# Side chains at the interface of a minibinder and a ribonuclease P protein

The target was the ribonuclease P protein component from Herpetosiphon aurantiacus.

Target sequence: MQRSQRLRSPRDFRRVREGGRTWSHPLLVLSVAPARANRVRCGIVVRKSLGTAVERNRYKRQVREATRLVYDQIRPGWDVIFIVRAGFRTAAWEQIQQAVSRLLQQAQLWHDREQPSQEDRHG

Starting minibinder sequence: GIRGLMARIARLLAEPNPDLDRVIGYAQQVLRLIRRYGASPAFRRAMNRLFDAIVDGDLEAAREAFRAAQRALQ

A model of the two together, with the target as the first chain:
Amino acid sequence: MQRSQRLRSPRDFRRVREGGRTWSHPLLVLSVAPARANRVRCGIVVRKSLGTAVERNRYKRQVREATRLVYDQIRPGWDVIFIVRAGFRTAAWEQIQQAVSRLLQQAQLWHDREQPSQEDRHG
Amino acid sequence: GIRGLMARIARLLAEPNPDLDRVIGYAQQVLRLIRRYGASPAFRRAMNRLFDAIVDGDLEAAREAFRAAQRALQ
């Protein structure tokens, strides 16, 4: 995930976490808020209680990778935060991918970018 | 309102194995109302602690934070 696609400031994290809309999954919480720019910025929160620094960085990398795989399917204009829950620590990679996708769909941030030529086929 | 949402959280947290997904949802709704209408610093801090405890999977910390939030409303 590129640096410009990351939520970085503590103020932005608080804004999205406290003022945004939230959906929950056993592995992750998703909070979302409107962004100022027509882009998506993603932040990842792993509380210190969930593991050592090495473990927490691994969880962040796993969420970043799952988000990167679907980044182009996320509606632009949103700041999003994934908050890692305790159940994440034992989750399989497939479960993590499914959690990210399901939360984004539930939040109505999912859109289909794979059919730009559909109109060409219909006429 | 806030008091109705607090009553729902109280009912859920009283169960032996609470539905923490519902609790976190109600807690977030309270935090949104706090942002919009204000609240005492103690109440805001306790509700944030409740949210964090649920994220951590720490049910006893969640119950303690909720009791602190209830006291802050009295």
């Amino acid at each position: 995930m590129q640096r410009s696609q990351r939520l970085r400031s503590p103020r932005d994290f608080r804004r999205v976490r406290e003022g945004g809309r939230t959906w929950s999954h056993p592995l992750l919480v998703l909070s979302v808020a409107p962004a100022r720019a027509n882009r998506v910025r993603c932040g990842i929160v792993v509380r210190k209680s969930l593991g050592t620094a090495v473990e927490r960085n691994r969880y962040k990398r796993q969420v970043r990778e799952a988000t990167r795989l679907v980044y182009d399917q996320i509606r632009p204009g949103w700041d999003v935060i994934f908050i890692v829950r305790a159940g994440f620590r034992t989750a399989a990679w497939e479960q993590i991918q499914q959690a990210v996708s399901r939360l984004l769909q539930q939040a109505q941030l999912w859109h289909d970018r794979e059919q730009p030529s559909q109109e060409d086929r219909h006429g | 309102g806030i008091r109705g949402l607090m009553a729902r959280i109280a009912r859920l947290l009283a169960e032996p194995n609470p539905d923490l997904d519902r609790v976190i949802g109600y807690a977030q709704q309270v935090l949104r109302l706090i942002r919009r209408y204000g609240a005492s610093p103690a109440f805001r801090r306790a509700m944030n602690r409740l949210f964090d405890a649920i994220v951590d999977g720490d049910l006893e910390a969640a119950r303690e934070a909720f009791r602190a939030a209830q006291r802050a409303l009295q």

All structures and binding changes came from a model's predictions for each variant, and none was measured.

## Helix 3 and its surroundings

The first candidate carried D52V. Binder Asp52, on helix 3, had formed salt bridges with target Arg17 and Arg47 and rested against the latter. Relative to the starting design, the initial baseline, D52V made the predicted interaction neither clearly stronger nor weaker, so it was not kept. The valine only grazed target Arg17, and the binder shifted. Its Val55 lost its contacts, while its Leu20 and Asp21 reached target Arg47, the aspartate through a salt bridge. These gains may have offset the losses.

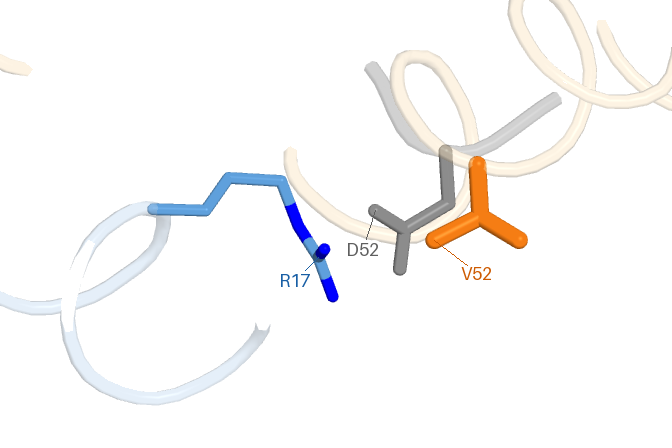
D52V beside target Arg17, with the old binder laid onto the new pose, the old side chain in gray, the new one in orange and the target in blue. Here and below, any dashes link polar atoms that lie close in one sampled model; the text goes by what most predictions agree on, which may be fewer bonds.

I24F changed a helix 2 isoleucine that had lightly touched target Ser24 and Val29. With this substitution, the binder was expected to bind less tightly, and the baseline stayed. The complex could not be modelled reliably, but an aromatic ring may have been too bulky so near the target's strands.

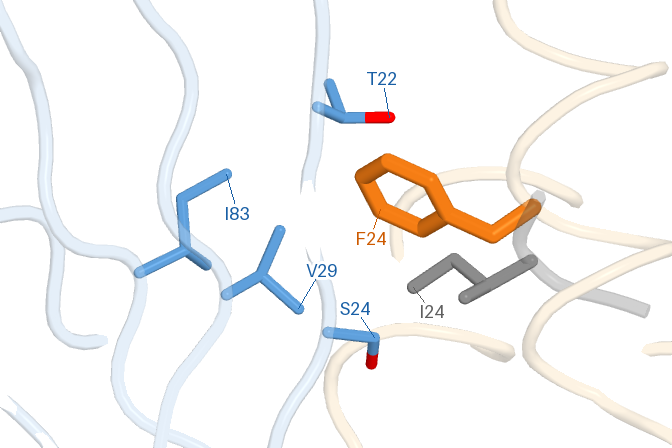
I24F with target Thr22, Ser24, Val29 and Ile83.

E60P replaced a helix 4 glutamate that had no consistent contact with the target. The variant was predicted to bind about as well as the baseline and was set aside. Proline also stayed clear of the target. Binder Arg32 and Arg35 picked up contacts with target Glu18, without evident benefit.

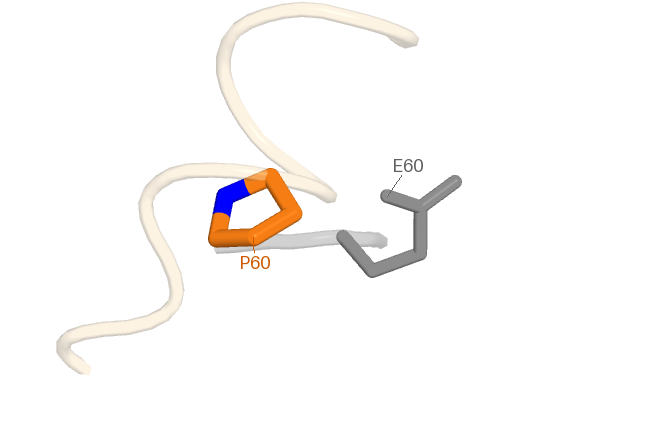
E60P, with no target residue near enough to be drawn.

R32D/N48R/F51Y/V55M altered helices 2 and 3. Binder Arg32 had sat near the like charge of target Arg21, and Asn48 had brushed target Arg17 and Glu18. Binder Phe51 had lain against target Arg17 and Ile83, and Val55 against target Arg47 and Ile83, with a backbone hydrogen bond to target Ala86. Calculations indicated that the combination disfavored complex formation, and it was dropped. No dependable pose emerged. Enlarging two packed side chains could have caused crowding, but no single substitution could be blamed.

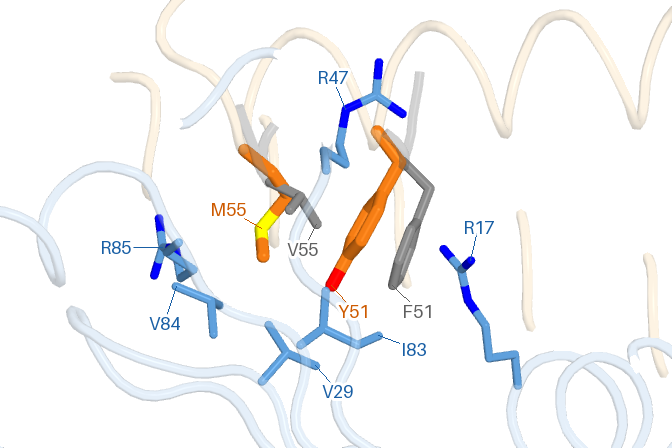
V55M and F51Y with target Arg17, Val29, Arg47, Ile83, Val84 and Arg85.

L31Y/R32Q/D52Y/V55L replaced binder Leu31, which had just reached target Glu18, and Arg32, near target Arg21. It also changed binder Asp52 and Val55, both of which had leaned on target Arg47. The prediction was for weakened binding, so the baseline stood. The binder's placement was uncertain, leaving the cause open. Loss of the Asp52 charge seemed an incomplete explanation, since D52V had been tolerated.

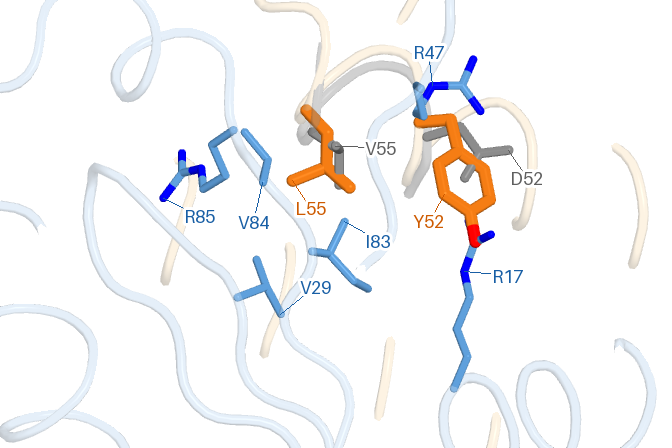
V55L and D52Y, laid onto the earlier design's pose, with target Arg17, Val29, Arg47, Ile83, Val84 and Arg85.

V55F changed only the binder valine that had nestled against target Arg47 and Ile83. Introduced into the baseline, it loosened predicted binding and was not kept. Although the model gave no trustworthy pose, a plausible reading was that the site had room for a small branched side chain but not a phenyl ring.

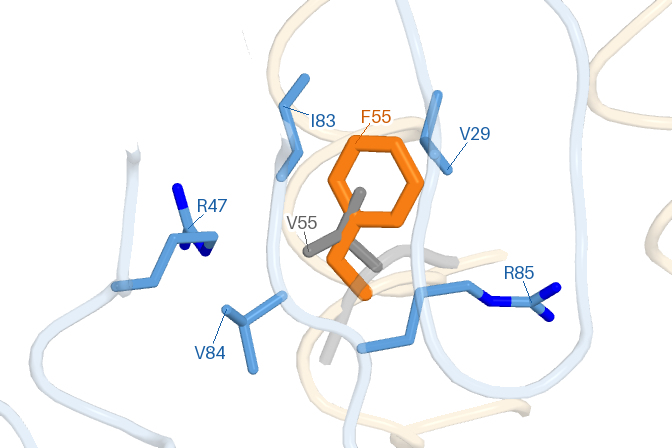
V55F, laid onto the earlier design's pose, with target Val29, Arg47, Ile83, Val84 and Arg85.

## Around target Glu18, Arg47 and Arg85

L31R replaced the helix 2 leucine that had made glancing contact with target Glu18. Relative to the baseline, it made the predicted interaction much stronger, and this candidate became the new baseline. Binder Arg31 lay against target Glu18, despite the positive charge of target Arg17 nearby. Binder Arg32 gained a hydrogen bond to the backbone of target Gly19 and packing against target Arg21, while binder Phe51 left target Arg17. Arginine's reach and charge probably suited the glutamate and helped seat this part of the helix.

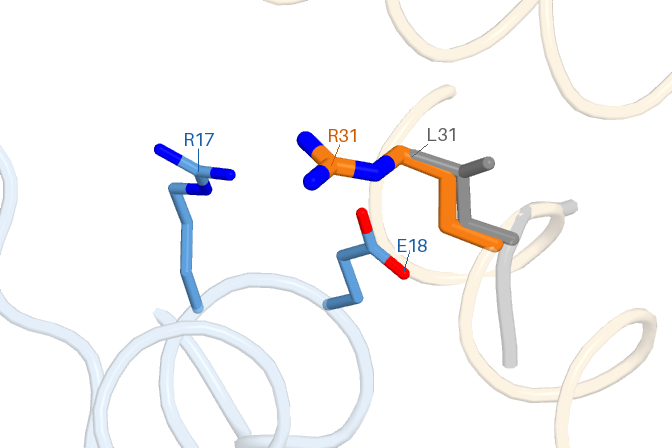
L31R with target Arg17 and Glu18.

G57K added a side chain to a binder loop glycine that had skimmed target Ala86. With it, the binder was expected to bind about as tightly, and the baseline was unchanged. The lysine sat near the like charge of target Arg85. Elsewhere, binder Ile24 gained packing against target Val29 and binder Asp52 lost its salt bridge to target Arg47, among other exchanges that may have cancelled out.

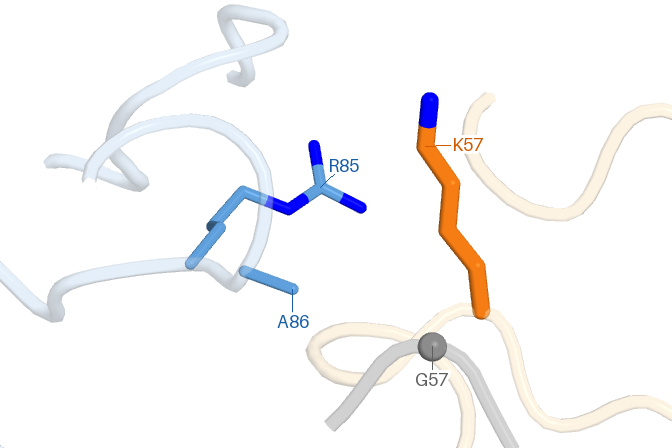
G57K with target Arg85 and Ala86.

G1S/R31L/R35Y/N48D came next. In the binder, Gly1 had had no lasting contact, Arg31 had lain against target Glu18, Arg35 had rested on target Arg15, and Asn48 had grazed target Glu18. This variant was predicted to be a far weaker binder and was discarded. Binder Tyr35 covered target Arg15, Glu18 and Gly19, and binder Asp48 formed a salt bridge with target Arg17 but approached the negative Glu18. Binder Leu31 scarcely reached that glutamate, and Arg32 lost its recent gains. Reversing L31R was the likeliest cause, though the other substitutions could have contributed.

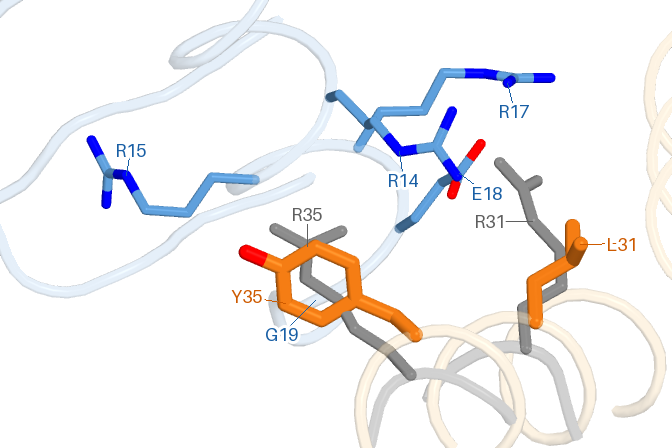
R35Y and R31L with target Arg14, Arg15, Arg17, Glu18 and Gly19.

R31M exchanged the binder arginine lying against target Glu18 for a long, uncharged side chain. Calculations indicated that it strongly disfavored complex formation, so Arg31 stayed. Methionine still packed against the glutamate, but binder Arg32 lost its packing against target Arg21, and its hydrogen bond moved from target Gly19 to Gly20. Touching Glu18 was apparently not enough, which pointed to arginine's charged, polar tip as the useful feature.

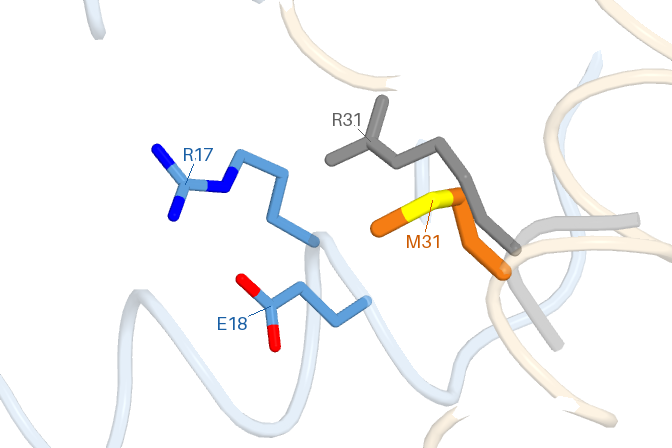
R31M with target Arg17 and Glu18.

I24M/R31I/D52V/D56Y changed binder Ile24, at the edge of target Ser24 and Val29, and Arg31, against target Glu18. It also removed binder Asp52 and Asp56, both salt-bridged to target Arg47, the latter also hydrogen-bonded to target Ser49. Predicted binding fell sharply, and the baseline held. No reliable structure was available to explain it, but removing the charged partners of both target Glu18 and Arg47 was plausibly costly.

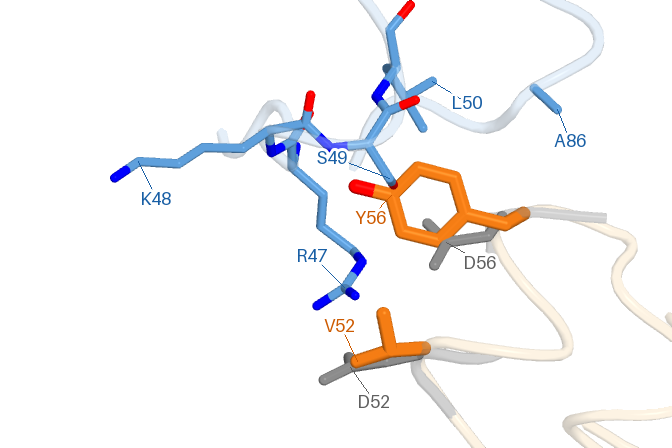
D56Y and D52V, laid onto the earlier design's pose, with target Arg47, Lys48, Ser49, Leu50 and Ala86.

## Helix 2 along target Arg14 to Val29

R35Y, now made alone, replaced the binder arginine resting on target Arg15. Built into the baseline, it tightened predicted binding and was carried forward. The tyrosine spread across target Arg14, Arg15, Glu18 and Gly19, although binder Arg44 now sat near the like charge of target Arg14. The ring probably offered a broader surface to the target helix while removing a positive charge from an arginine-rich patch. In the earlier combination, any such benefit had been masked.

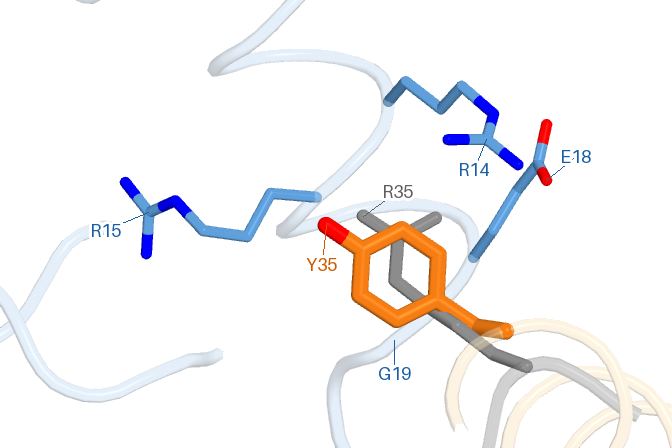
R35Y with target Arg14, Arg15, Glu18 and Gly19.

R32P replaced a binder arginine that had stretched along target Gly19, Gly20 and Arg21 and hydrogen-bonded to the Gly19 backbone. Relative to the baseline, it made the modelled interaction much weaker and was rejected. Proline made no stable contact, and binder Gln28 lost its hydrogen bonds to the backbone of target Arg17, Glu18 and Gly20. Proline lacks the amide hydrogen that normally bonds to the residue four places earlier in a helix, here Gln28, so it may have disturbed the whole turn.

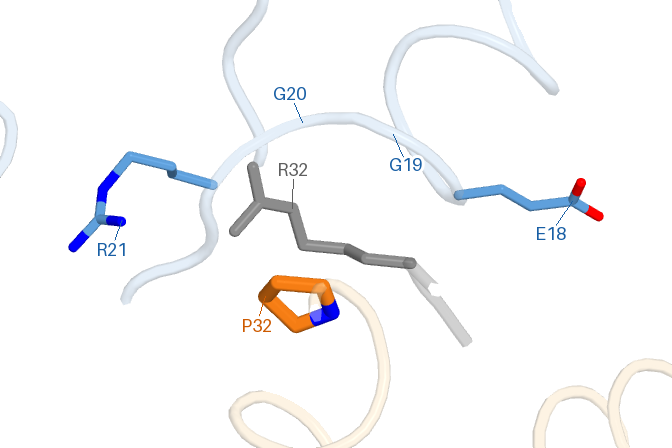
R32P with target Glu18, Gly19, Gly20 and Arg21.

I24L/G25Q/R44S/I54S changed mostly peripheral positions. Binder Ile24 had brushed target Ser24 and Val29, Ile54 had brushed target Arg85, and Gly25 had had no regular partner. Binder Arg44 had formed a salt bridge with target Glu18 while lying near target Arg14. With these substitutions, the binder was expected to bind more tightly, and all four entered the baseline.

The new side chains touched little. Binder Leu24 grazed target Thr22, Ser24, Val29 and Arg85, Gln25 grazed target Ser24, Ser54 stayed close to target Arg85, and Ser44 made no persistent contact. Binder Val55 traded its contacts with target Arg47, Ile83 and Ala86 for packing against target Val29 and a hydrogen bond from its own backbone to target Arg85. This resettling, or less repulsion near target Arg14, may have helped, but no substitution was tested alone.

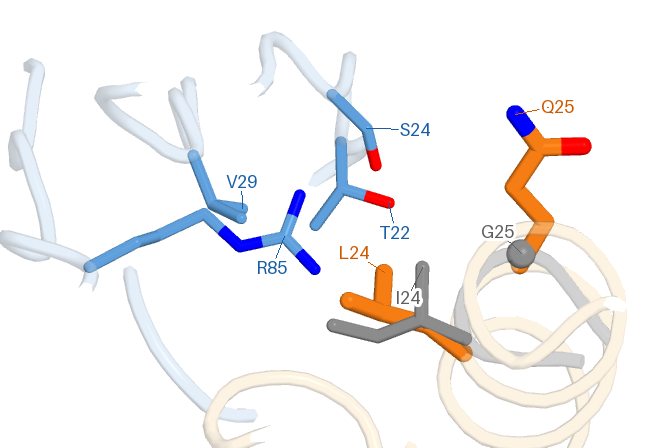
I24L and G25Q with target Thr22, Ser24, Val29 and Arg85.

R32W put tryptophan in place of the binder arginine that ran along target Gly19 to Arg21 and bonded to the backbone of target Glu18 and Gly19. The variant was predicted to be a much weaker binder and was not adopted. Tryptophan kept only the packing against Gly19. Its rigid ring apparently could not follow the target backbone as the flexible arginine had.

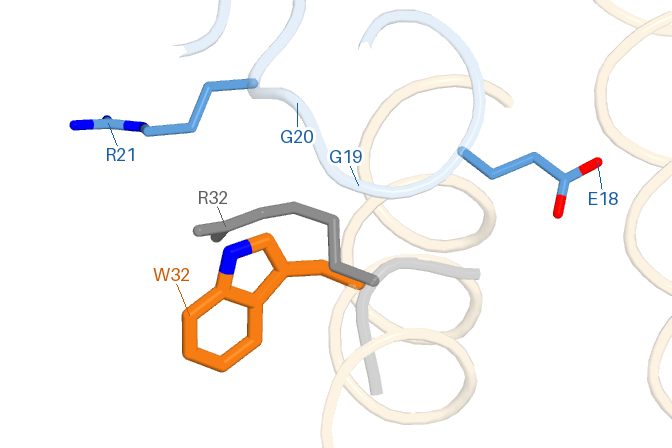
R32W with target Glu18, Gly19, Gly20 and Arg21.

R32H replaced the same binder arginine, with its contacts from target Glu18 to Arg21, by a smaller polar ring. Calculations indicated that it disfavored complex formation, though less severely than tryptophan, and Arg32 remained. Histidine preserved the hydrogen bonds to target Glu18 and Gly19 but lost the packing. This suggested that both hydrogen bonding and side-chain length mattered here.

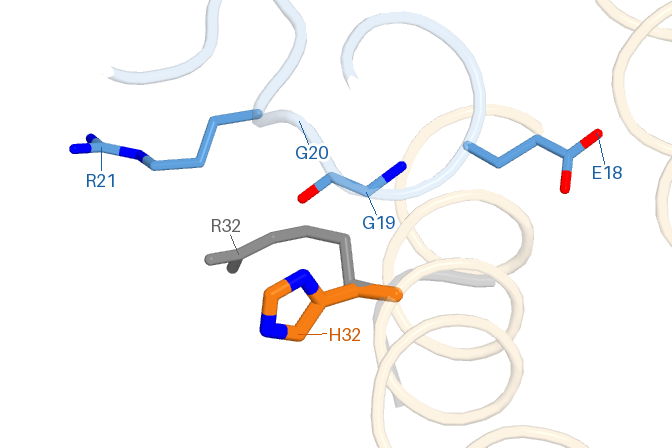
R32H with target Glu18, Gly19, Gly20 and Arg21.

L24N placed a polar side chain of similar size where binder Leu24 had lightly met target Thr22, Ser24, Val29 and Arg85. The prediction was for weakened binding, so leucine was retained. Asparagine reached only target Thr22 and Ser24. Together with I24F, this suggested a preference for a medium-sized nonpolar residue near target Val29, even though the contact was light.

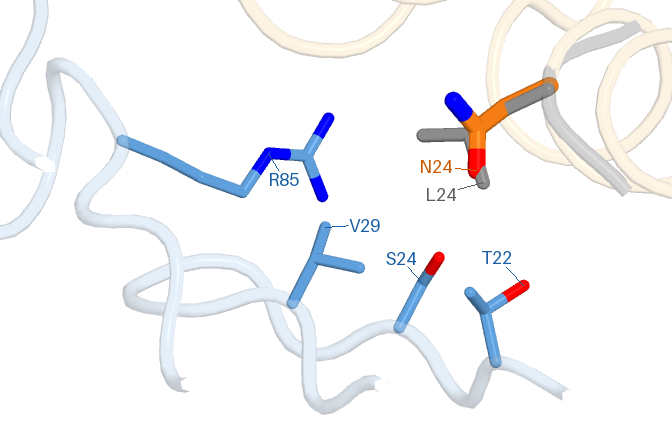
L24N with target Thr22, Ser24, Val29 and Arg85.

R32N/Y35L/N48H/S54W changed binder Arg32, which had followed target Glu18 to Arg21, and Tyr35, which had covered target Arg14, Arg15, Glu18 and Gly19. Binder Asn48 and Ser54 had only skirted target Glu18 and Arg85, respectively. Introduced into the baseline, the set greatly loosened predicted binding and was dropped. The model could not settle on a pose. Replacing Arg32 and Tyr35 was a reasonable suspect, given the single substitutions at those positions, but the effects could not be separated.

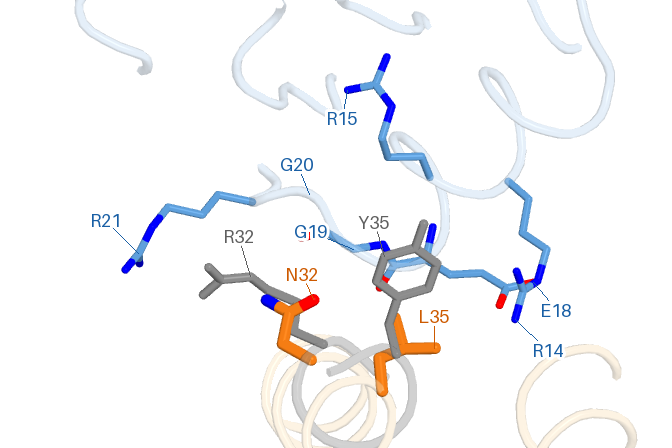
R32N and Y35L, laid onto the earlier design's pose, with target Arg14, Arg15, Glu18, Gly19, Gly20 and Arg21.

## The whole interface

The best design of the series carried I24L/G25Q/L31R/R35Y/R44S/I54S. It was predicted to bind far better than the starting design, and its interface was modelled with confidence.

Final sequence: GIRGLMARIARLLAEPNPDLDRVLQYAQQVRRLIYRYGASPAFSRAMNRLFDASVDGDLEAAREAFRAAQRALQ

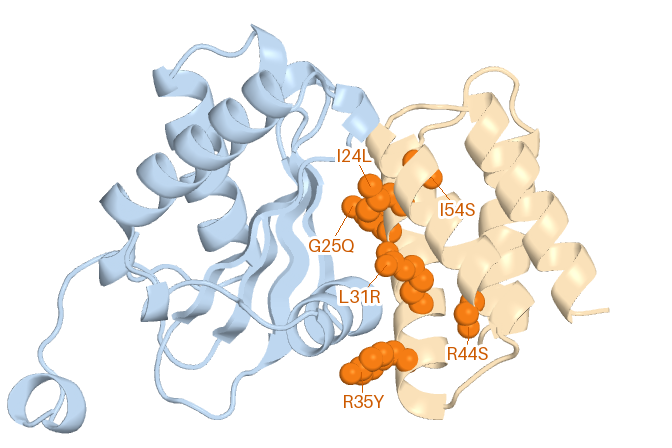
The whole final complex, with the target in pale blue, the binder in pale orange and the side chains that differ from the start as orange spheres.

On binder helix 2, the predictions favored arginine at position 31, against target Glu18, and at position 32, along target Gly19 to Arg21. Both were preferred despite neighboring target arginines, so local fit seemed a better guide than charge alone. They also favored tyrosine at position 35, across the target helix, and a medium-sized aliphatic residue at position 24. Binder Gln28 hydrogen-bonded to the backbone of target Arg17, Glu18 and Gly20, although it was never varied.

In the favored design, binder aspartates met the target's positive charges: Asp21 paired with target Arg85, Asp52 with target Arg17 and Arg47, and Asp56 with target Arg47. Their individual importance was less certain, since Asp52 was replaceable in the starting design and the others were never changed alone. Helix 3 also supplied nonpolar packing, with binder Phe51 against target Thr22 and Ile83, and the compact binder Val55 against target Val29.

The predictions disfavored phenylalanine at binder positions 24 and 55, asparagine at 24, and leucine or methionine at 31. They also disfavored every replacement tried for binder Arg32, with proline and tryptophan the most costly of its single substitutions.